# Fitting a nanobody to a DDE Tnp4 domain

This site on a eumetazoan DDE Tnp4 domain-containing protein posed a mixed chemical problem. A helix presented aromatic and aliphatic side chains beside polar ones, while a nearby strand offered backbone groups for hydrogen bonding. A binder had to cover the greasy surface without leaving polar groups buried and unpaired.

Target sequence: MPSQFRIKYPNTRIIIDCTEIFIQRPSSLTSQTSTFSNYKHHNTMKFLVGITPSGVISFVSEGWGGRVSDRQITEESGLLDMLDTGDSVMADKGFTITDLLSKKGCSLNIPPFRGQSHQFSVEDVHLTQEIAQLRIHVERSIGRVKNFHIFDGVLPLSMSPIASKVFQVCCWLTNFDVPLVEDNKLFFFHSSCKK

Starting nanobody (VHH): QVQLVESGGGMVQPGGSLRLSCAASGFTDDDSFASWVRRAPGKGPEWVSTILRDLDLTSYAESVEGRFTISRDNAKNTLYLQMNSLKPEDTALYYCAKNPGGGFPLTNAYWGQGTQVTVSS

This is the structural model for those sequences.
């Protein structure tokens, strides 16, 4: 972690973001509503992912219906239980979780966006660029998870009962720095299932 | 207390076979997945194989696909790795790892101490 980042954000514990995988439209109207993501314009399963400043995926939630808010998944996924007093969580502006973190003695850091302040010093511009690099590393880590070909296209409904575990396995594999573009590794999960 | 103990390593000639075992104790309500991971001399950890407990779904690294078979015996709480057609490149310290399930936190996997596999003429 860059030294100026440590001075301004000295206790960043984890950087969180949500990601979604596409699922087949469920047959029940209740499931259709709870899984439909207005952001993706599709039925999805949503995961909260946490990544350390060093780039290690250290938290991944169960799958939730894609309509779930970032606040609700943060409150109910178990992330808050891993935090210690004084920890800082970095998240997008859309995470309305300051009160949840305050109850744990923790803080929320929202990275500045380009154009958020016309009073950035040269040091603030440099720190903003370093924070943006951290966010890029987080996006790359999530992207590497989603490079597993089981997540290409739309996940069949028959996969819904195991989708959380499959996503968690892919996160585990990503931490080993495995070349994830090999097409068939996770595809064999399905072909190895014996009924 | 949770404990994982690997066994079954040893020396074998190229083309030989070994079966590794990982005995687990102290786990309750285990809906986790379990993995074999190896570390060759001078290299970082390399994932070998994973099995999902609930569905017996298996996955393998490309370097071992078709040669290695992961399996488990729930009654004995034991994980296995059958290794066939062994190559010198398979020489490594082999660990079993169990993830407790759920999403929290991935870095809290339980590891054994490892068992050495050496493939040489």
């Amino acid at each position: 972690m860059p030294s100026q980042f440590r001075i301004k954000y000295p206790n960043t514990r984890i950087i969180i973001d949500c990601t979604e995988i596409f699922i087949q439209r469920p047959s029940s109207l209740t499931s259709q509503t709870s899984t439909f993501s207005n952001y993706k314009h599709h039925n999805t399963m949503k995961f909260l992912v946490g990544i350390t400043p060093s780039g290690v995926i250290s938290f991944v939630s169960e799958g939730w219906g894609g309509r779930v808010s970032d606040r609700q998944i943060t409150e109910e996924s178990g992330l808050l239980d891993m935090l210690d007093t004084g920890d800082s969580v970095m998240a997008d502006k859309g995470f309305t979780i300051t009160d949840l973190l305050s109850k744990k003695g923790c803080s929320l850091n929202i990275p500045p966006f380009r154009g958020q302040s016309h009073q950035f010093s040269v040091e603030d511009v440099h720190l903003t660029q370093e924070i943006a690099q951290l966010r890029i590393h987080v996006e790359r880590s999530i992207g590497r998870v989603k490079n597993f070909h089981i997540f290409d296209g739309v996940l069949p409904l028959s996969m819904s009962p195991i989708a959380s575990k499959v996503f968690q396995v892919c996160c585990w594999l990503t931490n080993f720095d495995v070349p994830l573009v090999e097409d068939n590794k996770l595809f064999f999960f399905h072909s190895s299932c014996k009924k | 207390q949770v404990q994982l103990v690997e066994s079954g390593g040893g020396m074998v000639q190229p083309g030989g076979s070994l079966r590794l075992s990982c005995a687990a104790s102290g786990f309750t309500d285990d809906d986790s997945f379990a993995s074999w991971v190896r570390r060759a001399p001078g290299k970082g950890p390399e994932w070998v194989s994973t099995i999902l407990r609930d569905l017996d779904l298996t996955s393998y690294a490309e370097s071992v696909e078709g040669r290695f078979t992961i399996s488990r015996d729930n009654a004995k709480n034991t994980l296995y790795l059958q290794m066939n057609s062994l190559k010198p490149e398979d020489t490594a310290l082999y660990y079993c790892a169990k993830n407790p399930g759920g999403g929290f936190p991935l870095t809290n996997a339980y590891w054994g101490q490892g068992t050495q596999v050496t493939v040489s003429s």

All structures and mutation effects here came from computational prediction, not measurement. Residues are numbered sequentially along each chain, not by an antibody scheme.

In the starting model, the nanobody's framework and CDR loops lay against the target helix bearing Lys165, Gln168, Val169, Trp172 and Phe176, and CDR3 also reached the target strand from Ser58 to Val60. Each variant was made from, and compared with, the template: the best design up to that point.

## 1. T50S

When T50S was introduced, the prediction was much looser binding. Thr50 in the binder's CDR2 had rested against target Val169, but the serine variant could not be placed with confidence. Serine keeps the hydroxyl and lacks the methyl group, which suggested that the methyl supplied useful nonpolar contact.

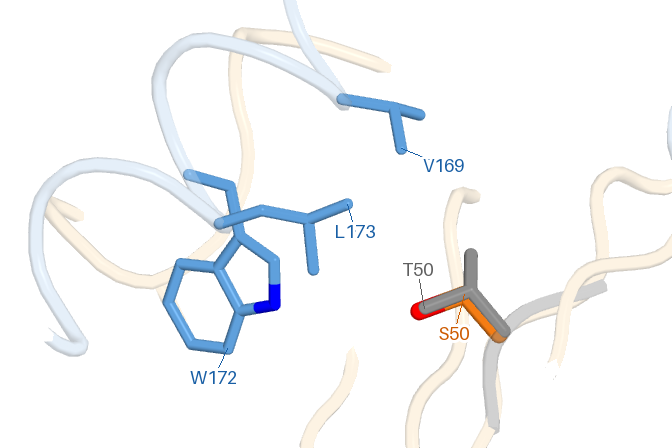
T50S laid onto the template's pose, with the old side chain gray, the new one orange, and target Val169, Trp172 and Leu173 blue. These views use one predicted model apiece and draw its polar contacts as dashes; the discussion ignores those that don't recur across predictions.

## 2. L57W

In comparison to the template, the binder carrying L57W showed about the same predicted affinity. Leu57 in CDR2 had touched target Phe189 and Cys193, whereas tryptophan met target Val166 and Val169 in a shifted pose. Target Trp172 gained contact with binder Leu106 but lost its hydrogen bond to binder Ser35. The exchanges seemed to cancel, and the template kept leucine.

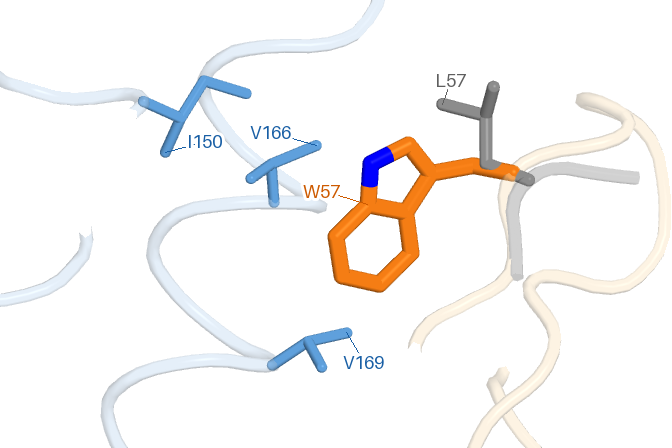
L57W with target Ile150, Val166 and Val169, the old binder laid onto the new pose.

## 3. G103D

The sequence containing G103D was predicted to bind far more loosely. Gly103 in CDR3 had formed a backbone-to-backbone hydrogen bond with target Val60; the variant had no reliable pose. Such a close approach may have left little room for a side chain, particularly a charged one that is costly to strip of water.

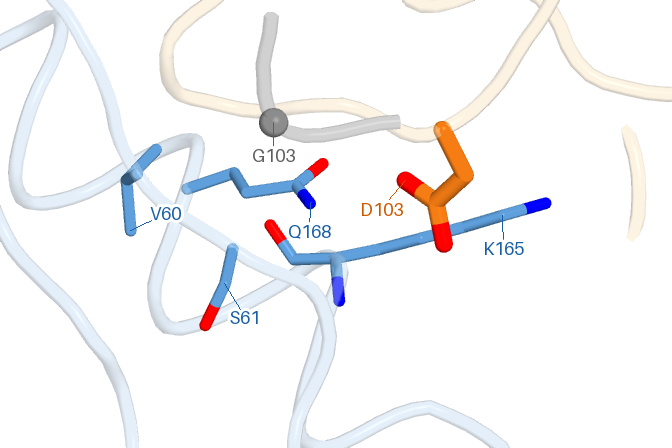
G103D laid onto the template's pose, near target Val60, Ser61, Lys165 and Gln168.

## 4. A97V

Introducing A97V gave looser binding in the model. Ala97, at the base of CDR3, had sat against target Trp172, and with valine the binder's placement became uncertain. Valine is also nonpolar, so its branched bulk was the likelier difficulty beside the indole ring.

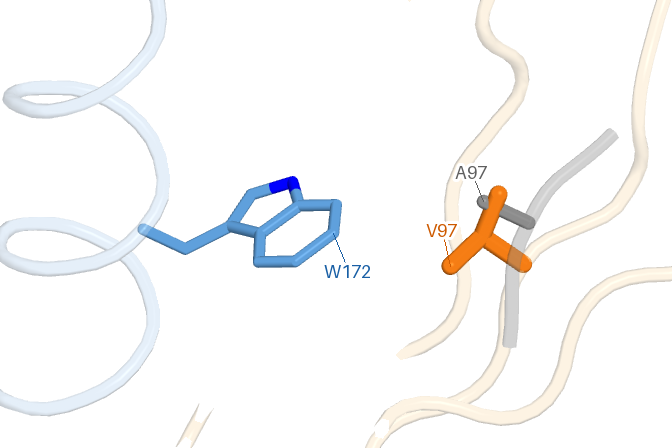
A97V beside target Trp172.

## 5. T50A

Compared with the template, the binder carrying T50A showed a large loss of predicted affinity. No dependable pose showed what replaced the contact between binder Thr50 and target Val169. Since serine and alanine both fared badly, threonine's fuller, branched shape probably mattered, and a hydroxyl alone was not enough.

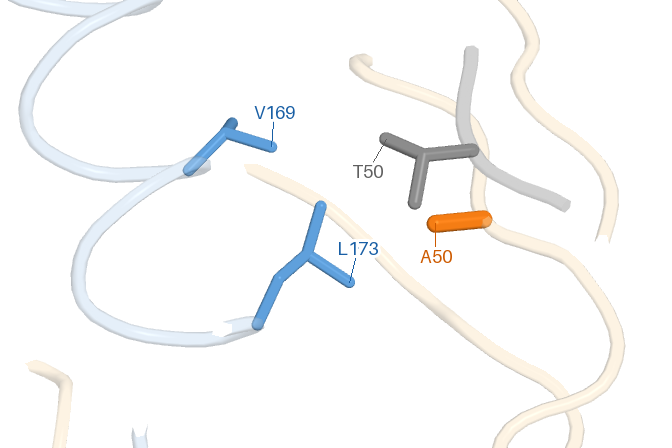
T50A with target Val169 and Leu173.

## 6. A97D

The sequence containing A97D was computed to bind much more loosely. It put a carboxylate where the methyl of binder Ala97 had met target Trp172, and no convincing complex emerged. Together with valine, this suggested a snug nonpolar space where extra bulk was unwelcome and charge more so.

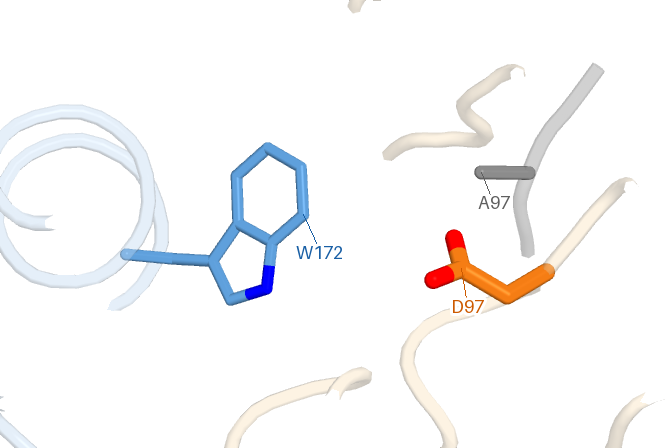
A97D beside target Trp172.

## 7. S35L

With S35L introduced, predicted binding was far looser. Ser35 in CDR1 had hydrogen-bonded to target Trp172. Leucine's side chain cannot make that bond and needs more room. Either could have mattered, but the variant's pose was too uncertain to tell.

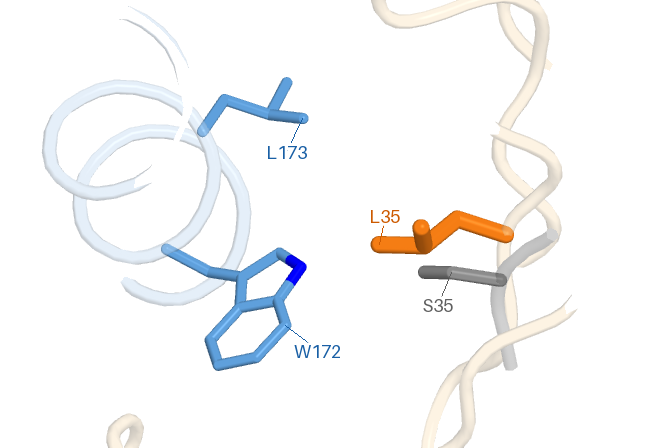
S35L with target Trp172 and Leu173.

## 8. P105L

In comparison to the template, still the starting design, the binder carrying P105L showed a gain in predicted affinity. Pro105 in CDR3 had leaned on target Met82, whereas leucine only grazed target Ser58. New contacts appeared elsewhere: binder Leu106 with target Trp172, and binder Ser59 with target Leu186. Removing proline's backbone constraint may have let the loop settle better. This variant became the template.

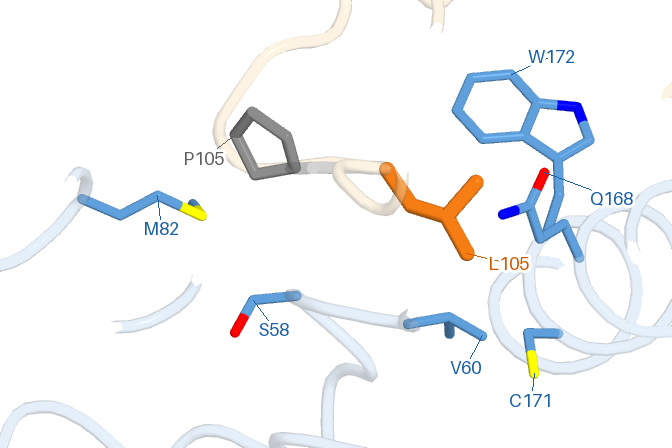
P105L with target Ser58, Val60, Met82, Gln168, Cys171 and Trp172.

## 9. G101F

The sequence containing G101F was predicted to bind much more loosely. Gly101 in CDR3 had made no consistent target contact, and the variant could not be positioned reliably, so contacts did not explain the loss. In this template, the loop may have had trouble accommodating a large ring.

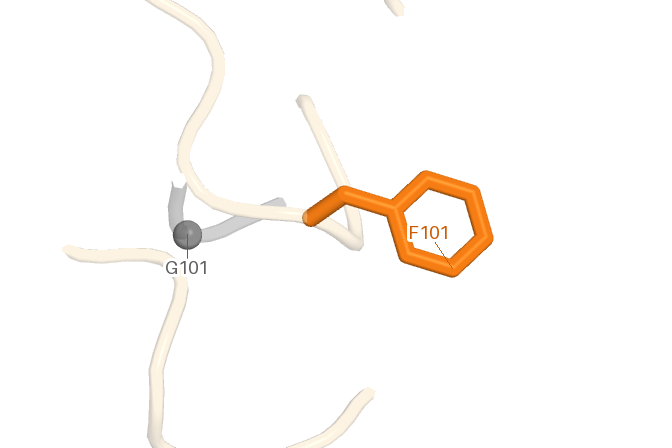
G101F laid onto the template's pose, with no target residue close enough to draw.

## 10. S35T/I51V/L52M/S59R

Introducing S35T/I51V/L52M/S59R led to far looser modelled binding. In the template, binder Ser35 had hydrogen-bonded to and rested on target Trp172. In CDR2, Leu52 had touched target Lys165, Ser59 had touched target Leu186, and Ile51 had lacked a regular partner. The variant gave no trustworthy pose. Crowding at position 35 would fit the S35L result, but no single mutation could be blamed.

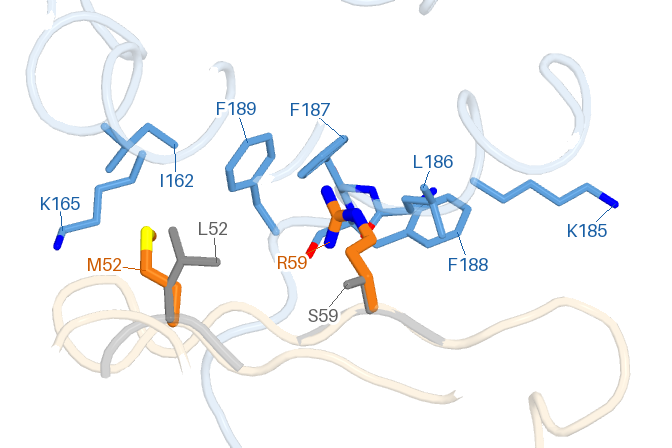
S59R and L52M laid onto the template's pose, with target residues including Ile162, Lys165, Leu186 and Phe188.

## 11. D31N

Relative to the template, the binder carrying D31N showed a loss of predicted affinity. Asp31 in CDR1 had lain against target Lys165 and hydrogen-bonded to it through its own backbone; asparagine held no lasting contact. The pose shifted, separating binder Pro45, Leu57 and Ser59 from target Phe176, Phe189 and Leu186, respectively. Attraction between carboxylate and lysine may have steadied this particular arrangement.

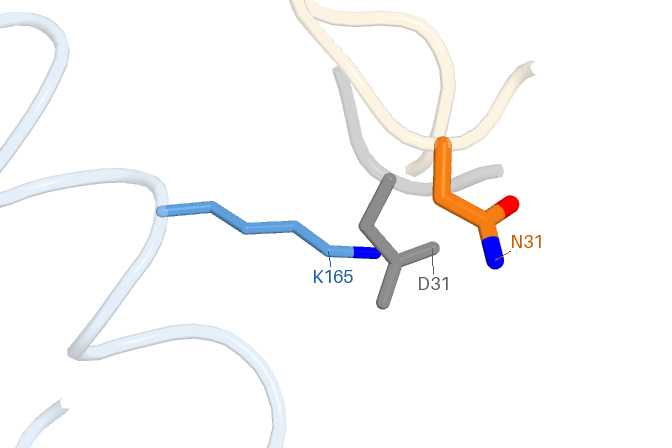
D31N with target Lys165, the old binder laid onto the new pose.

## 12. S59Y/G102K/G103M/L105N

The sequence containing S59Y/G102K/G103M/L105N was computed to bind far more loosely. Binder Ser59 had contacted target Leu186, and the backbone of binder Gly102 had hydrogen-bonded to target Gln168. Binder Gly103 and Leu105 had brushed the target strand. No credible pose remained. Replacing two glycines with long side chains plausibly crowded CDR3, in keeping with G103D, although the four effects could not be separated.

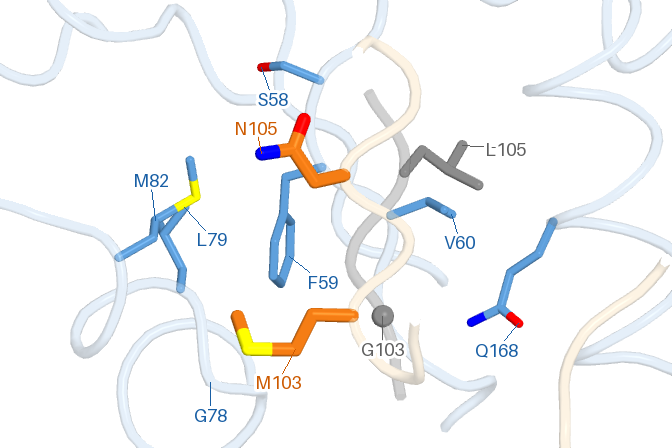
G103M and L105N with target residues including Ser58, Phe59, Val60, Met82 and Gln168.

## 13. F104Y

When F104Y was introduced, predicted binding held roughly steady. Phe104 in CDR3 had lightly touched target Phe59, Val60 and Met82. Tyrosine settled against target Phe59 and made a backbone-to-backbone hydrogen bond with target Val60, while binder Ser59 lost target Leu186. Either ring seemed acceptable, and the template kept phenylalanine.

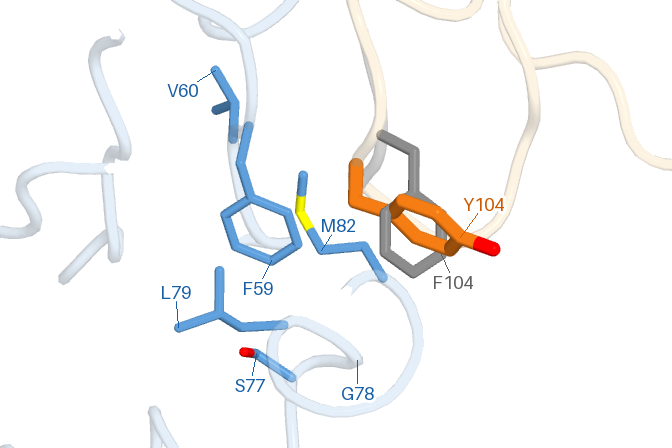
F104Y with target residues including Phe59, Val60, Leu79 and Met82.

## 14. D31N/L52I/G101F/A109Q

In comparison to the template, the binder carrying D31N/L52I/G101F/A109Q showed a gain in predicted affinity. The pose shifted. Where binder Asp31 had engaged only target Lys165, asparagine hydrogen-bonded to both Glu62 and Lys165. Binder Ile52 kept leucine's contact with target Lys165 and added target Val169 and Phe188. Binder Phe101, replacing an unpartnered glycine, lay across target Lys165, Gln168 and Val169. Binder Gln109 only skimmed target Trp172, against which alanine had packed.

Elsewhere, the binder's framework residues Val37 and Trp47 gained contact with target Trp172, and its Leu55 reached target Lys165. Binder Ser35 lost its hydrogen bond to target Trp172, and binder Leu57 and Ser59 left target Phe189 and Leu186.

D31N and G101F had each been unfavorable alone, so their effects appeared to depend on context. Perhaps the new pose gave the amide and the ring suitable partners. No one mutation could take the credit, and all four entered the template.

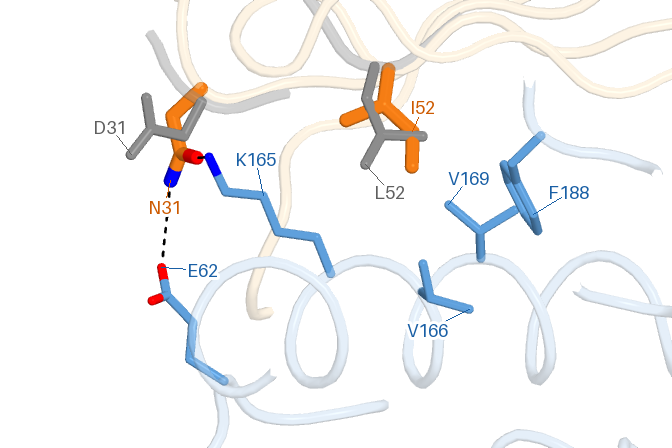
L52I and D31N with target Glu62, Lys165, Val166, Val169 and Phe188.

## 15. L106G

The sequence containing L106G was predicted to bind much more loosely. Leu106 in CDR3 had nestled against target Val56 and Ser58, while glycine scarcely reached target Ile57 and Ser58. Binder Val37 also lost target Trp172, and binder Phe104 lost target Leu79. Leucine probably both covered surface and braced the loop, which flexible glycine could not do.

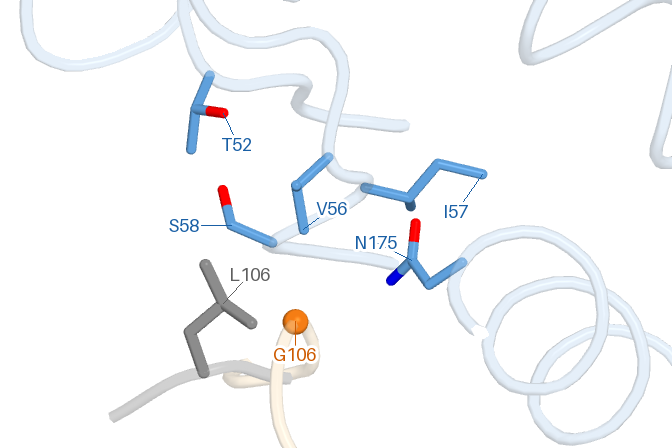
L106G with target Thr52, Val56, Ile57, Ser58 and Asn175.

## 16. F101Y

Introducing F101Y gave looser binding in the prediction. Tyrosine kept this CDR3 position's contacts with target Lys165 and Gln168 but lost the one with Val169. Binder Leu57 also parted from target Phe188, although binder Phe104 gained target Asp81. The added hydroxyl, which needs water or a polar partner, may have drawn the ring away from the valine.

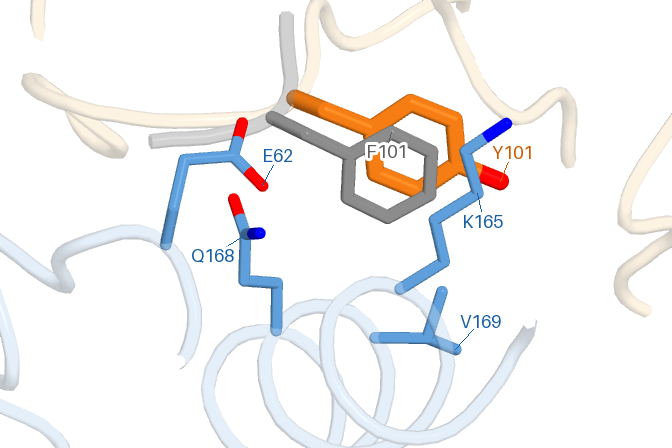
F101Y with target Glu62, Lys165, Gln168 and Val169.

## What this target wants from a binder

The best design was variant 14, carrying D31N/L52I/G101F/P105L/A109Q relative to the start. It was predicted to bind far better than the starting nanobody, though its modelled interface was only moderately confident.

Final sequence: QVQLVESGGGMVQPGGSLRLSCAASGFTDDNSFASWVRRAPGKGPEWVSTIIRDLDLTSYAESVEGRFTISRDNAKNTLYLQMNSLKPEDTALYYCAKNPFGGFLLTNQYWGQGTQVTVSS

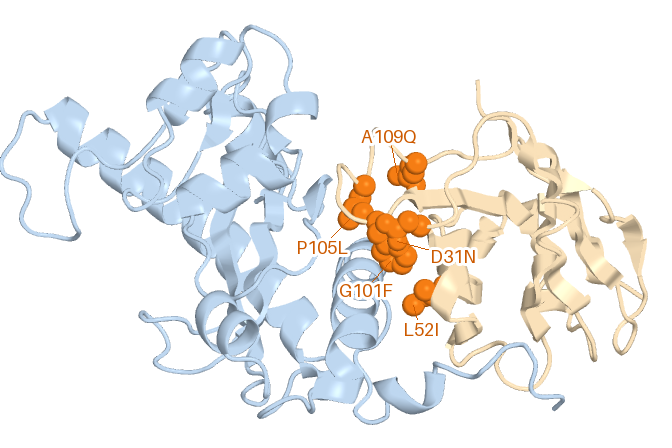
The whole final complex, with the target pale blue, the binder pale orange, and side chains that differ from the start as orange spheres.

The predictions favored close-fitting nonpolar cover for the target helix. Binder Phe33, Val37, Trp47 and Trp111 gathered around target Trp172, while binder Thr50, Ile52 and Phe101 covered target Val169. Small residues were preferred at binder positions 35 and 97, serine and alanine respectively. At the polar edge, binder Asn31 hydrogen-bonded to target Glu62 and Lys165, and binder Asp54 formed a salt bridge with that lysine.

Along the target strand, the models favored CDR3 glycines at 102 and 103, an aromatic ring at 104, and leucines at 105 and 106. In the final pose, binder Gly103 and Leu105 paired with the backbone of target Val60 and Ser58, and Leu105 filled the hydrophobic niche originally held by binder Leu106. CDR2 added backbone pairing through Asp56 and Thr58 with target Ser191 and Phe189.

The predictions argued against trimming binder Thr50 or Leu106, adding bulk at 35, adding bulk or charge at 97 or 103, and putting a hydroxyl on Phe101. They favored binder Asn31 and Phe101 only as part of a set with Ile52 and Gln109, so a mutation that fared poorly alone could still belong in a better combination.